# Refining a nanobody against an archaeal uL30-like protein

The target is a large ribosomal subunit protein uL30-like ferredoxin-like fold domain-containing protein from unclassified Candidatus Micrarchaeota, and the binder is a 115-residue nanobody. Every structure and binding outcome here is computed, and none has been measured.

Target sequence: MQMSKIIVIRVRGINGVKRDARMGMLQLGLNRKHSCAILDSKDAGMLERVKDYVTWGEADEDSMKLIKSKHMRLHPPVKGWKASIKRGGKGGALGKRADLKELLKRMTC

Starting nanobody: QLQLVESGGGLVQAGGSMRLSCAASRNDNFIYAGWHRQAPGKQRELVAKITFFGTEYADSVKGRFTISRDNTKNTVYLQMNSLKVEDTAVYYCAAYSLDSLEYYWGQGTQVTVSS

Modelled complex:
Amino acid sequence: MQMSKIIVIRVRGINGVKRDARMGMLQLGLNRKHSCAILDSKDAGMLERVKDYVTWGEADEDSMKLIKSKHMRLHPPVKGWKASIKRGGKGGALGKRADLKELLKRMTC
Amino acid sequence: QLQLVESGGGLVQAGGSMRLSCAASRNDNFIYAGWHRQAPGKQRELVAKITFFGTEYADSVKGRFTISRDNTKNTVYLQMNSLKVEDTAVYYCAAYSLDSLEYYWGQGTQVTVSS
């Protein structure tokens, strides 16, 4: 079975966040907009609760070099979000993404 | 529908060895895979888990059991050595899929250790 290392980035801010999602983001260490964290296996189920507020993807070795700790706050992405921060899937910034490294580069420069 | 299929259980004498296998029917990305067991009249308990960061074992099986994986066969294994009668249980494979954001469980395989 393929095991994946996952980085989660908080996309949406603190206003209007449902209580269950707020508690989930606190547990993941995602305290503010643009915070990121390496997802611990103990918190795997929490991803479902926060999915409407975050984006995440598979981290490679280069992605891991761009983050300095298990939890940190990133810069807003250079040239902004490329899609709606209120949606997942096609046309949205939320949810699982294949381009995590490219996003991290825009958020760490 | 993702299915986890356990195999390799059965009857073994105390002190013996056995290897359990758990094959996934889809090539999903997993955050977690592991083995749980439930003895008659007891609660289901974690035996071993594997993630990207490594492995973790219940204290009762440390040094005797080894979890491993084969990505080409989409399978996770539990090698059980120095088996004891108290290891007698139904063993369940579990995994968490990143693709569906759900836990999955196998149907279980019986392991019986006789003295």
């Amino acid at each position: 079975m393929q095991m994946s290392k996952i980085i989660v980035i908080r996309v949406r801010g603190i206003n209007g966040v449902k209580r269950d999602a707020r508690m989930g983001m606190l547990q993941l260490g995602l305290n503010r907009k643009h915070s990121c964290a390496i997802l611990d296996s103990k918190d795997a189920g929490m991803l479902e609760r926060v999915k409407d507020y975050v984006t995440w993807g598979e981290a490679d070795e280069d992605s891991m070099k761009l983050i300095k700790s298990k939890h940190m706050r990133l810069h807003p992405p250079v040239k902004g979000w490329k899609a709606s921060i209120k949606r997942g899937g096609k046309g949205g910034a939320l949810g699982k993404r294949a381009d995590l490294k490219e996003l991290l580069k825009r958020m760490t420069c | 529908q993702l299915q986890l299929v356990e195999s390799g259980g059965g009857l073994v004498q105390a002190g013996g060895s056995m290897r359990l296998s758990c094959a996934a029917s889809r090539n999903d990305n997993f955050i977690y895979a592991g083995w749980h067991r439930q003895a008659p009249g007891k609660q289901r308990e974690l035996v071993a888990k594997i993630t990207f960061f490594g492995t973790e074992y219940a204290d009762s099986v440390k040094g005797r059991f080894t979890i491993s994986r084969d990505n080409t066969k989409n399978t996770v294994y539990l090698q059980m050595n120095s088996l004891k009668v108290e290891d007698t249980a139904v063993y369940y494979c579990a995994a968490y899929s990143l693709d569906s954001l759900e836990y999955y469980w196998g149907q279980g395989t019986q392991v019986t250790v006789s003295s």

Residues are numbered sequentially along each chain, not by an antibody scheme.

The starting design holds the target's N-terminal segment against CDR1 and the framework. Binder F30 forms backbone hydrogen bonds with target Q2 and S4, while framework residues R69, D70, N71, T75 and V76 gather around target M1. In CDR2, F52 lies along target M3, S4 and K5, and F53 rests on target K5 and I38. Binder I31, T51 and Y96 meet a helical stretch around target S41 and A44. Further along CDR3, L98 touches target I6, L101 covers target L47 and W56, and D99 forms a salt bridge with target K96.

1. The replacement I31L, in CDR1, is predicted to bind better than the starting design. Leucine keeps isoleucine's contacts with target S41 and A44 and also reaches target L39. Moving the side-chain branch one carbon outward probably suits the shape of this patch. Binder Y32 takes over from T51 against target S41, and binder A24 and A33 now meet target M1. This variant becomes the running best.

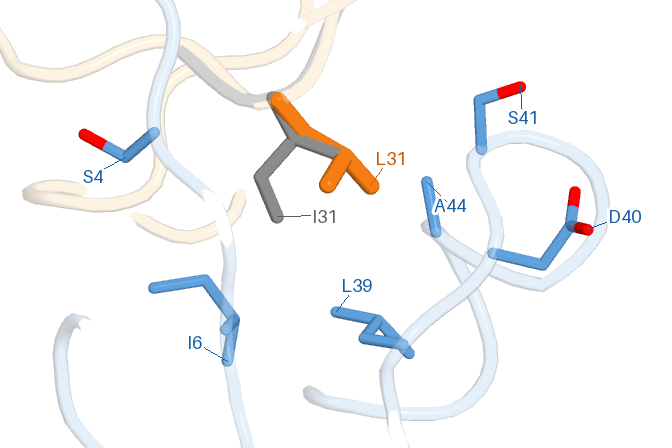
I31L beside target L39, S41 and A44, with the old side chain in gray, the new one in orange and target residues in blue. Dashes in these pictures mark polar contacts in a single prediction; the text goes by what most predictions agree on, which may be fewer bonds.

2. With T51S in CDR2 and A95S in CDR3, computed binding goes down sharply. Binder T51 only grazes target M3 and S41, as A95 does target M1, yet the variant cannot be placed reliably on the target. Such faint contacts do not explain the loss, and neither replacement can be singled out.

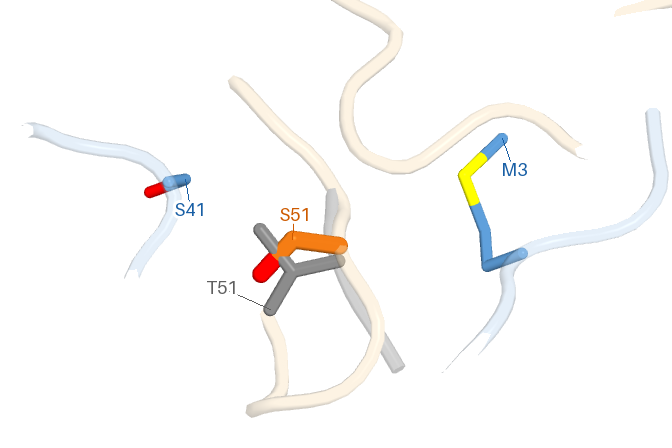
T51S near target M3 and S41, with the variant overlaid on the running best's pose.

3. Pairing A33R in CDR1 with F53G in CDR2 ranks far lower. No dependable pose emerges. Arginine may be too large for the spot where binder A33 meets target M1, while glycine removes the ring lying on target K5 and I38 and may loosen the loop. Either could be responsible.

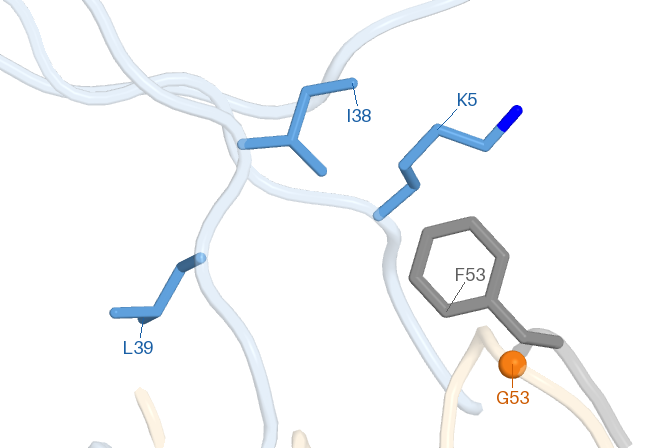
F53G near target K5, I38 and L39, superimposed on the running best's pose.

4. T51F, in CDR2, is predicted to bind worse. The ring presses on target S41, which threonine only brushes, and binder K49 and N29 gain contacts with target S41 and S4, respectively. However, binder L31 and Y32 come off target S41, and binder A33 leaves target M1. The bulky ring appears to make its contact at the expense of CDR1.

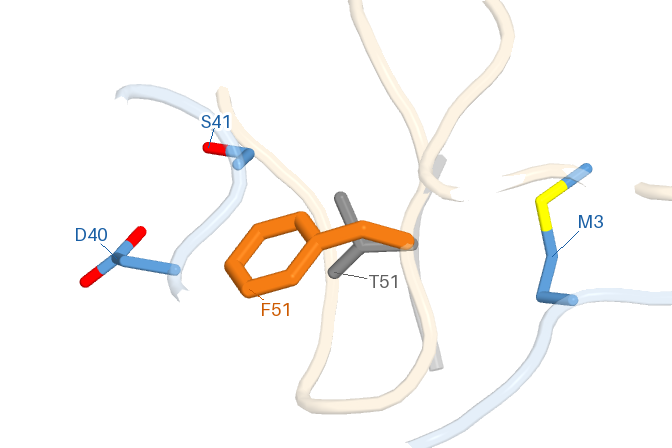
T51F beside target M3, D40 and S41.

5. L101W, in CDR3, is predicted to destabilize the complex severely. Leucine fits against target L47, E48 and W56, whereas the tryptophan variant has no convincing placement. Both side chains are hydrophobic, so size or shape is the likelier problem.

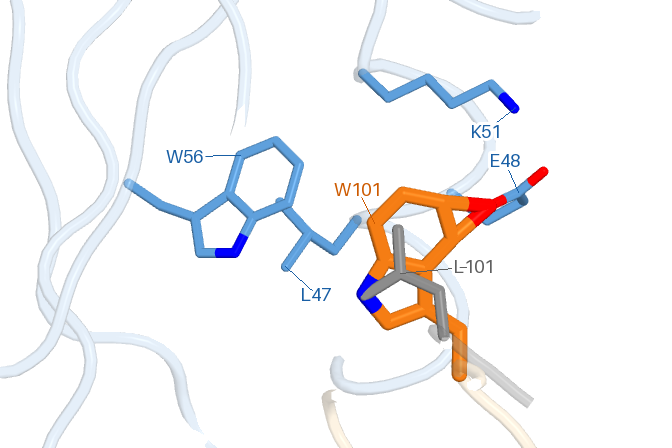
L101W among target L47, E48, K51 and W56.

6. The modelled interaction gets much weaker with F30R in CDR1 and D99Y in CDR3. The pose is uncertain, leaving only the old contacts as clues. Arginine brings a charge to where binder F30 lies on the nonpolar target M1 and M3, and tyrosine cannot reproduce the salt bridge from binder D99 to target K96. The two costs cannot be separated.

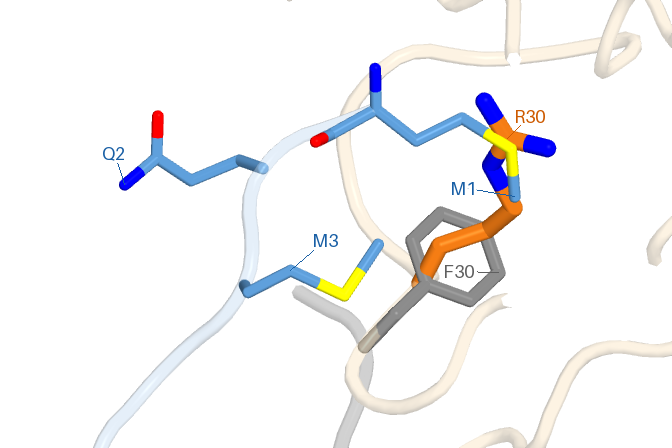
F30R by target M1, Q2 and M3, overlaid on the running best's pose.

7. A variant carrying Y32N in CDR1 and L98V in CDR3 is predicted to bind far worse. Both replacements shorten a contacting side chain: Y32 rests on target S41, and L98 on target I6 and W56. Lost packing at either site might be why the model settles on no clear arrangement.

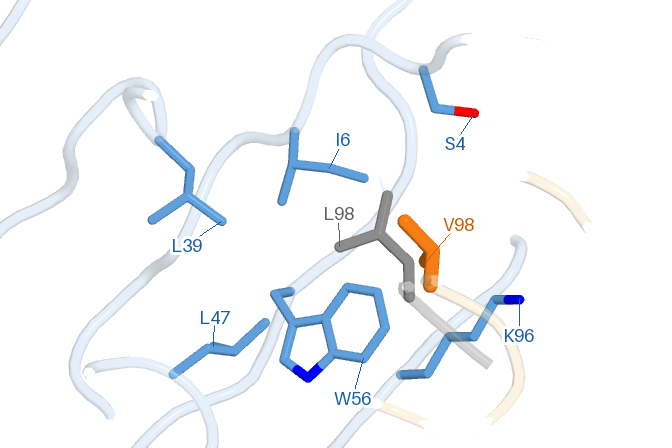
L98V near target I6 and W56, superimposed on the running best's pose.

8. L101N and Y103L, both in CDR3, send computed binding down. Small, polar asparagine gives up leucine's packing on target L47, E48 and W56, keeping only a light touch on the first. At binder position 103, leucine loses tyrosine's contact with target A44 and its hydrogen bond to the backbone of target G45. Binder A24 and A33 also leave target M1. Thinner coverage of the target helix is a plausible cause.

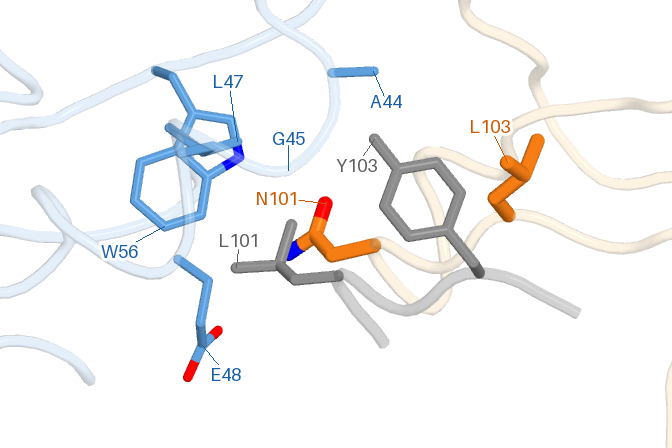
L101N and Y103L facing target A44, G45, L47, E48 and W56.

9. F30M in CDR1, combined with F52Q in CDR2, ranks far below the running best. The two phenylalanines together cover target M1, M3, S4 and K5, and without them the nanobody has no well-defined position. Flexible side chains may support this segment less well than flat rings, though the share of each replacement is unknown.

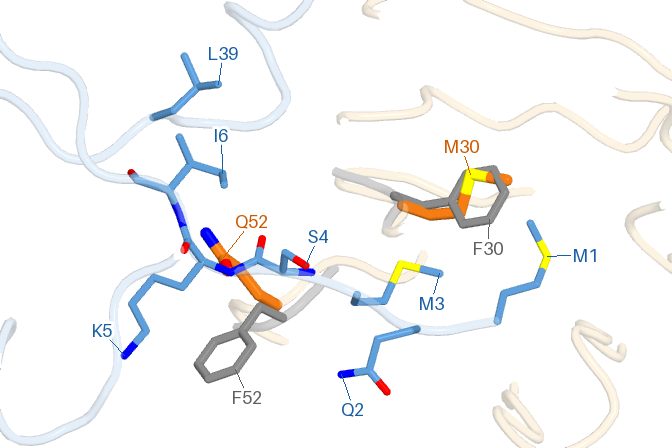
F52Q and F30M along target M1 through I6, overlaid on the running best's pose.

10. F52Y in CDR2 with L98D in CDR3 is predicted to destabilize the complex greatly. Tyrosine adds a hydroxyl to the ring beside target M3, S4 and K5, while aspartate puts a charge next to the hydrophobic target I6 and W56. Burying that charge could be costly, but with paired replacements and no trustworthy pose, this remains a guess.

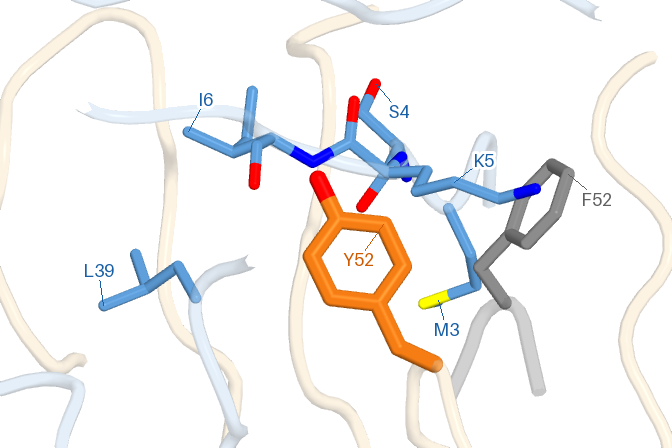
F52Y by target M3, S4 and K5, superimposed on the running best's pose.

11. After Y96A, in CDR3, the modelled interaction gets far weaker. Tyrosine lies against target A44 and hydrogen bonds to its backbone. Alanine has neither ring nor hydroxyl, and the variant finds no reliable pose. The side chain seems important, although this replacement cannot show which part matters.

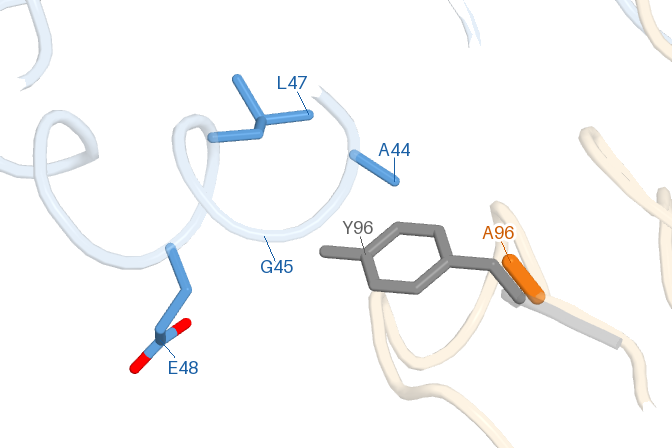
Y96A near target A44, G45, L47 and E48, overlaid on the running best's pose.

12. F52W, in CDR2, leaves computed binding about level. Tryptophan covers target M3, S4 and K5 just as phenylalanine does, suggesting room for a larger ring but nothing to gain from it. The running best keeps F52.

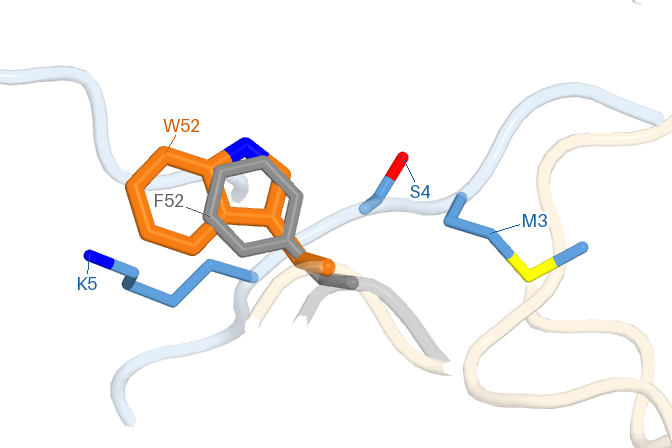
F52W against target M3, S4 and K5.

13. K49T, also in CDR2, ranks lower. Lysine hydrogen bonds to target S41, while threonine, probably too short to reach, makes no lasting contact. Binder L31 also loses target S41, and binder A33 loses target M1. New contacts from binder Y32 to target A44 and binder T51 to target S41 apparently do not compensate.

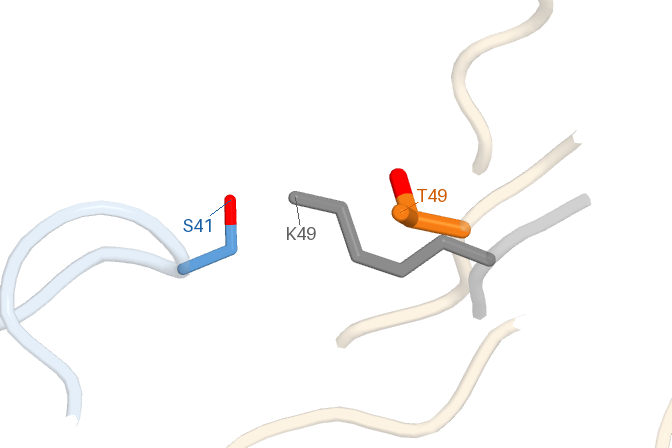
K49T beside target S41.

14. The CDR2 replacement F53D is predicted to stabilize the complex. Phenylalanine's packing on target K5 and I38 gives way to a salt bridge with that same lysine, which seems better served by an opposite charge than by a ring. Binder N29 gains hydrogen bonds to target S4 and E58, and binder I50 replaces F30 against target M3, while binder A24 and A33 leave target M1. The running best now carries I31L and F53D.

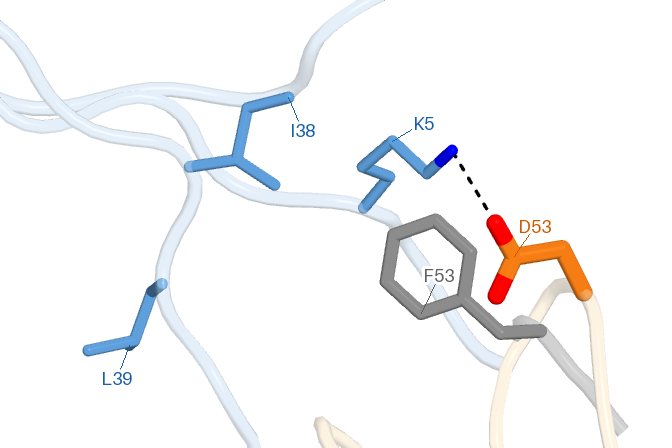
F53D beside target K5, I38 and L39.

15. T51D in CDR2 plus E102R in CDR3 ranks about the same as the new running best. Aspartate, like threonine, only skims target M3 and S41, and neither side chain at binder position 102 holds a steady contact. Binder F52 slips off target M3 at little apparent cost. The variant is set aside.

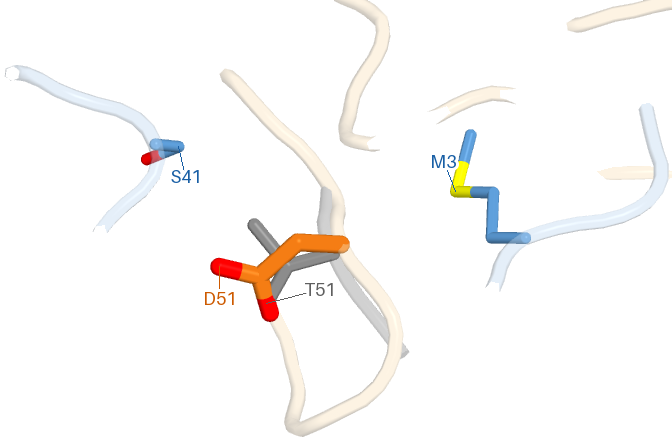
T51D near target M3 and S41.

16. With F52V and D53N, neighbours in CDR2, the nanobody is predicted to bind worse. Valine still touches target M3, S4 and K5, though it offers less surface. Asparagine turns the salt bridge with target K5 into a neutral hydrogen bond. The outcome fits a preference for negative charge here, but the smaller valine may also contribute.

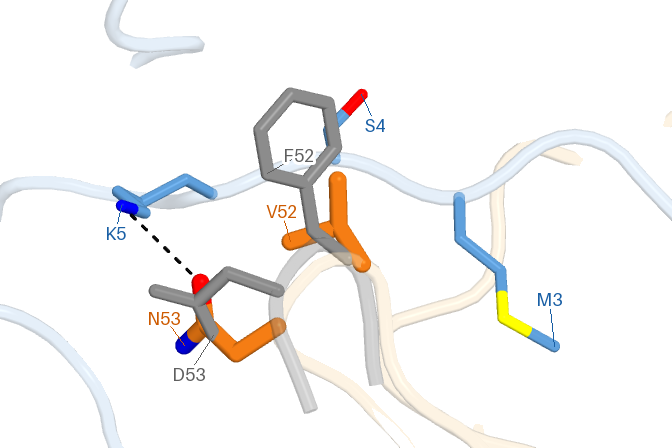
F52V and D53N alongside target M3, S4 and K5.

17. T51D in CDR2, this time with Y96F in CDR3, makes computed binding go up. Aspartate now sits against target S41 and hydrogen bonds to it. Phenylalanine loses tyrosine's hydrogen bond but extends its packing from target A44 to target L47 and E48, so the hydroxyl looks dispensable. CDR1 shifts too: F30 regains target M3, L31 trades target L39 for D40, and N29 leans on target E58 while releasing target S4. Binder I50 leaves target M3. The level result of variant 15 points toward Y96F, but D51 behaves differently here and neither replacement is tested alone. Both join the running best.

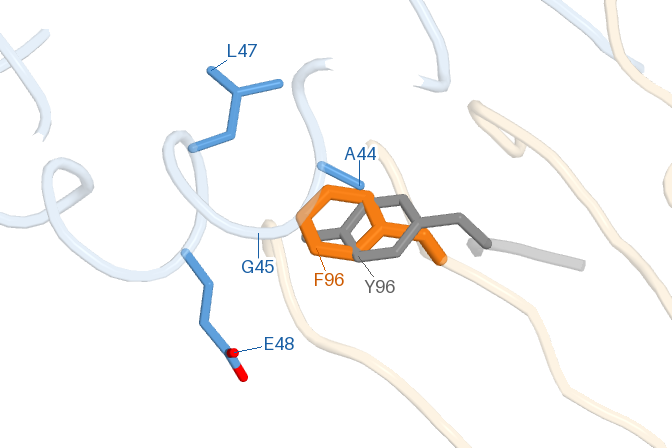
Y96F facing target A44, G45, L47 and E48.

18. L98T, in CDR3, is predicted to bind about equally well. Threonine keeps the contact with target I6 and the backbone hydrogen bond to target W56, and exchanges packing on target S4 for a hydrogen bond to target E58. Binder Y32 loses target A44, and binder F96 loses target E48. Gains and losses seem to cancel, and L98 stays.

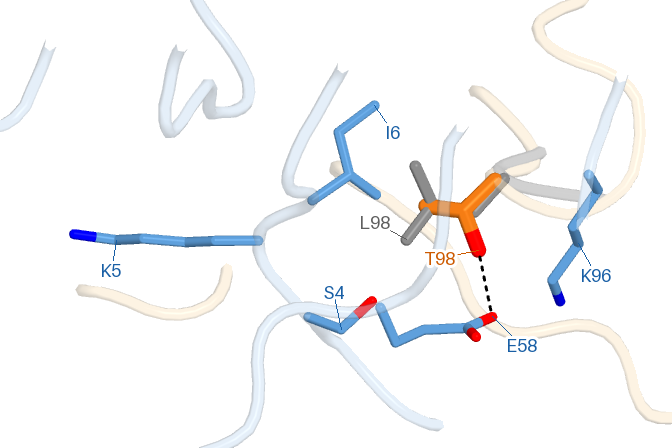
L98T among target S4, I6 and E58.

19. Y103D, in CDR3, makes the modelled interaction much weaker. Tyrosine covers target A44, G45 and E48 and hydrogen bonds to the glycine's backbone, whereas aspartate holds on to nothing. It is probably too short and may be repelled by target E48. Binder N29 also stops packing against target E58, and binder D99 comes close to that like charge.

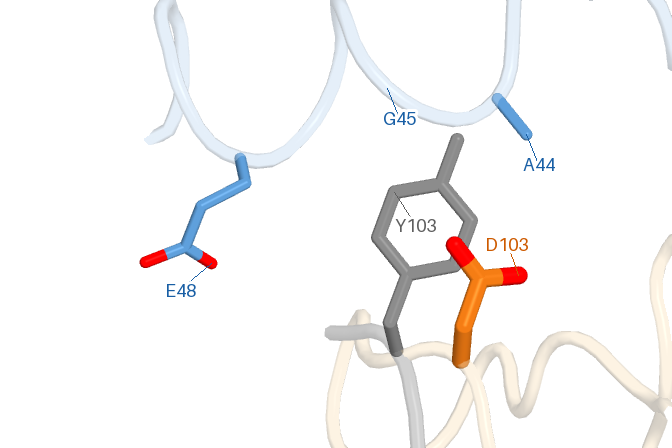
Y103D near target A44, G45 and E48.

The best design overall is variant 17, which carries I31L, T51D, F53D and Y96F and is predicted to bind far better than the starting design.

Final nanobody: QLQLVESGGGLVQAGGSMRLSCAASRNDNFLYAGWHRQAPGKQRELVAKIDFDGTEYADSVKGRFTISRDNTKNTVYLQMNSLKVEDTAVYYCAAFSLDSLEYYWGQGTQVTVSS

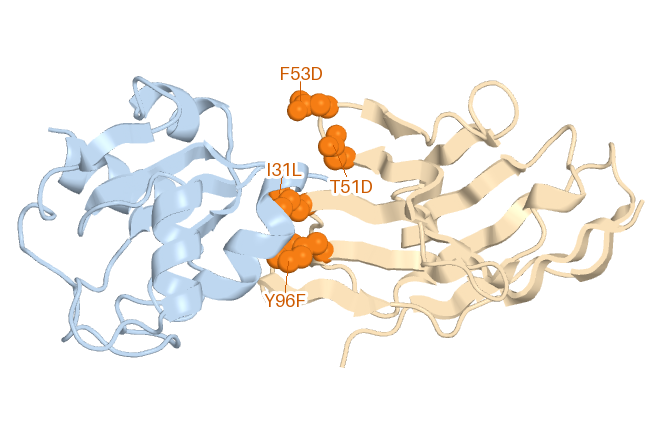
The final complex, with the target in pale blue, the binder in pale orange and the side chains changed by I31L, T51D, F53D and Y96F as orange spheres.

The predictions favor a binder that holds both the target's N-terminal segment and its helical face. The segment is held by backbone hydrogen bonds from binder F30 and the nearby framework, and by rings at binder positions 30 and 52, where the latter takes phenylalanine or tryptophan. Beside them, aspartate is favored over phenylalanine at binder position 53, opposite target K5. Target S41 is met by hydrogen bonds from binder K49 and D51, although the separate value of D51 is unknown.

Along the helix and target W56, the predictions favor leucine at binder positions 31 and 101, an aromatic ring at 96 and tyrosine at 103, while position 98 accepts leucine or threonine. Binder D99 and E102 add salt bridges to target K96 and K51 in the final model, neither tested on its own. The changes to avoid are bulky rings at binder positions 51 and 101, a short side chain at 49, and loss of the ring at 96 or 103.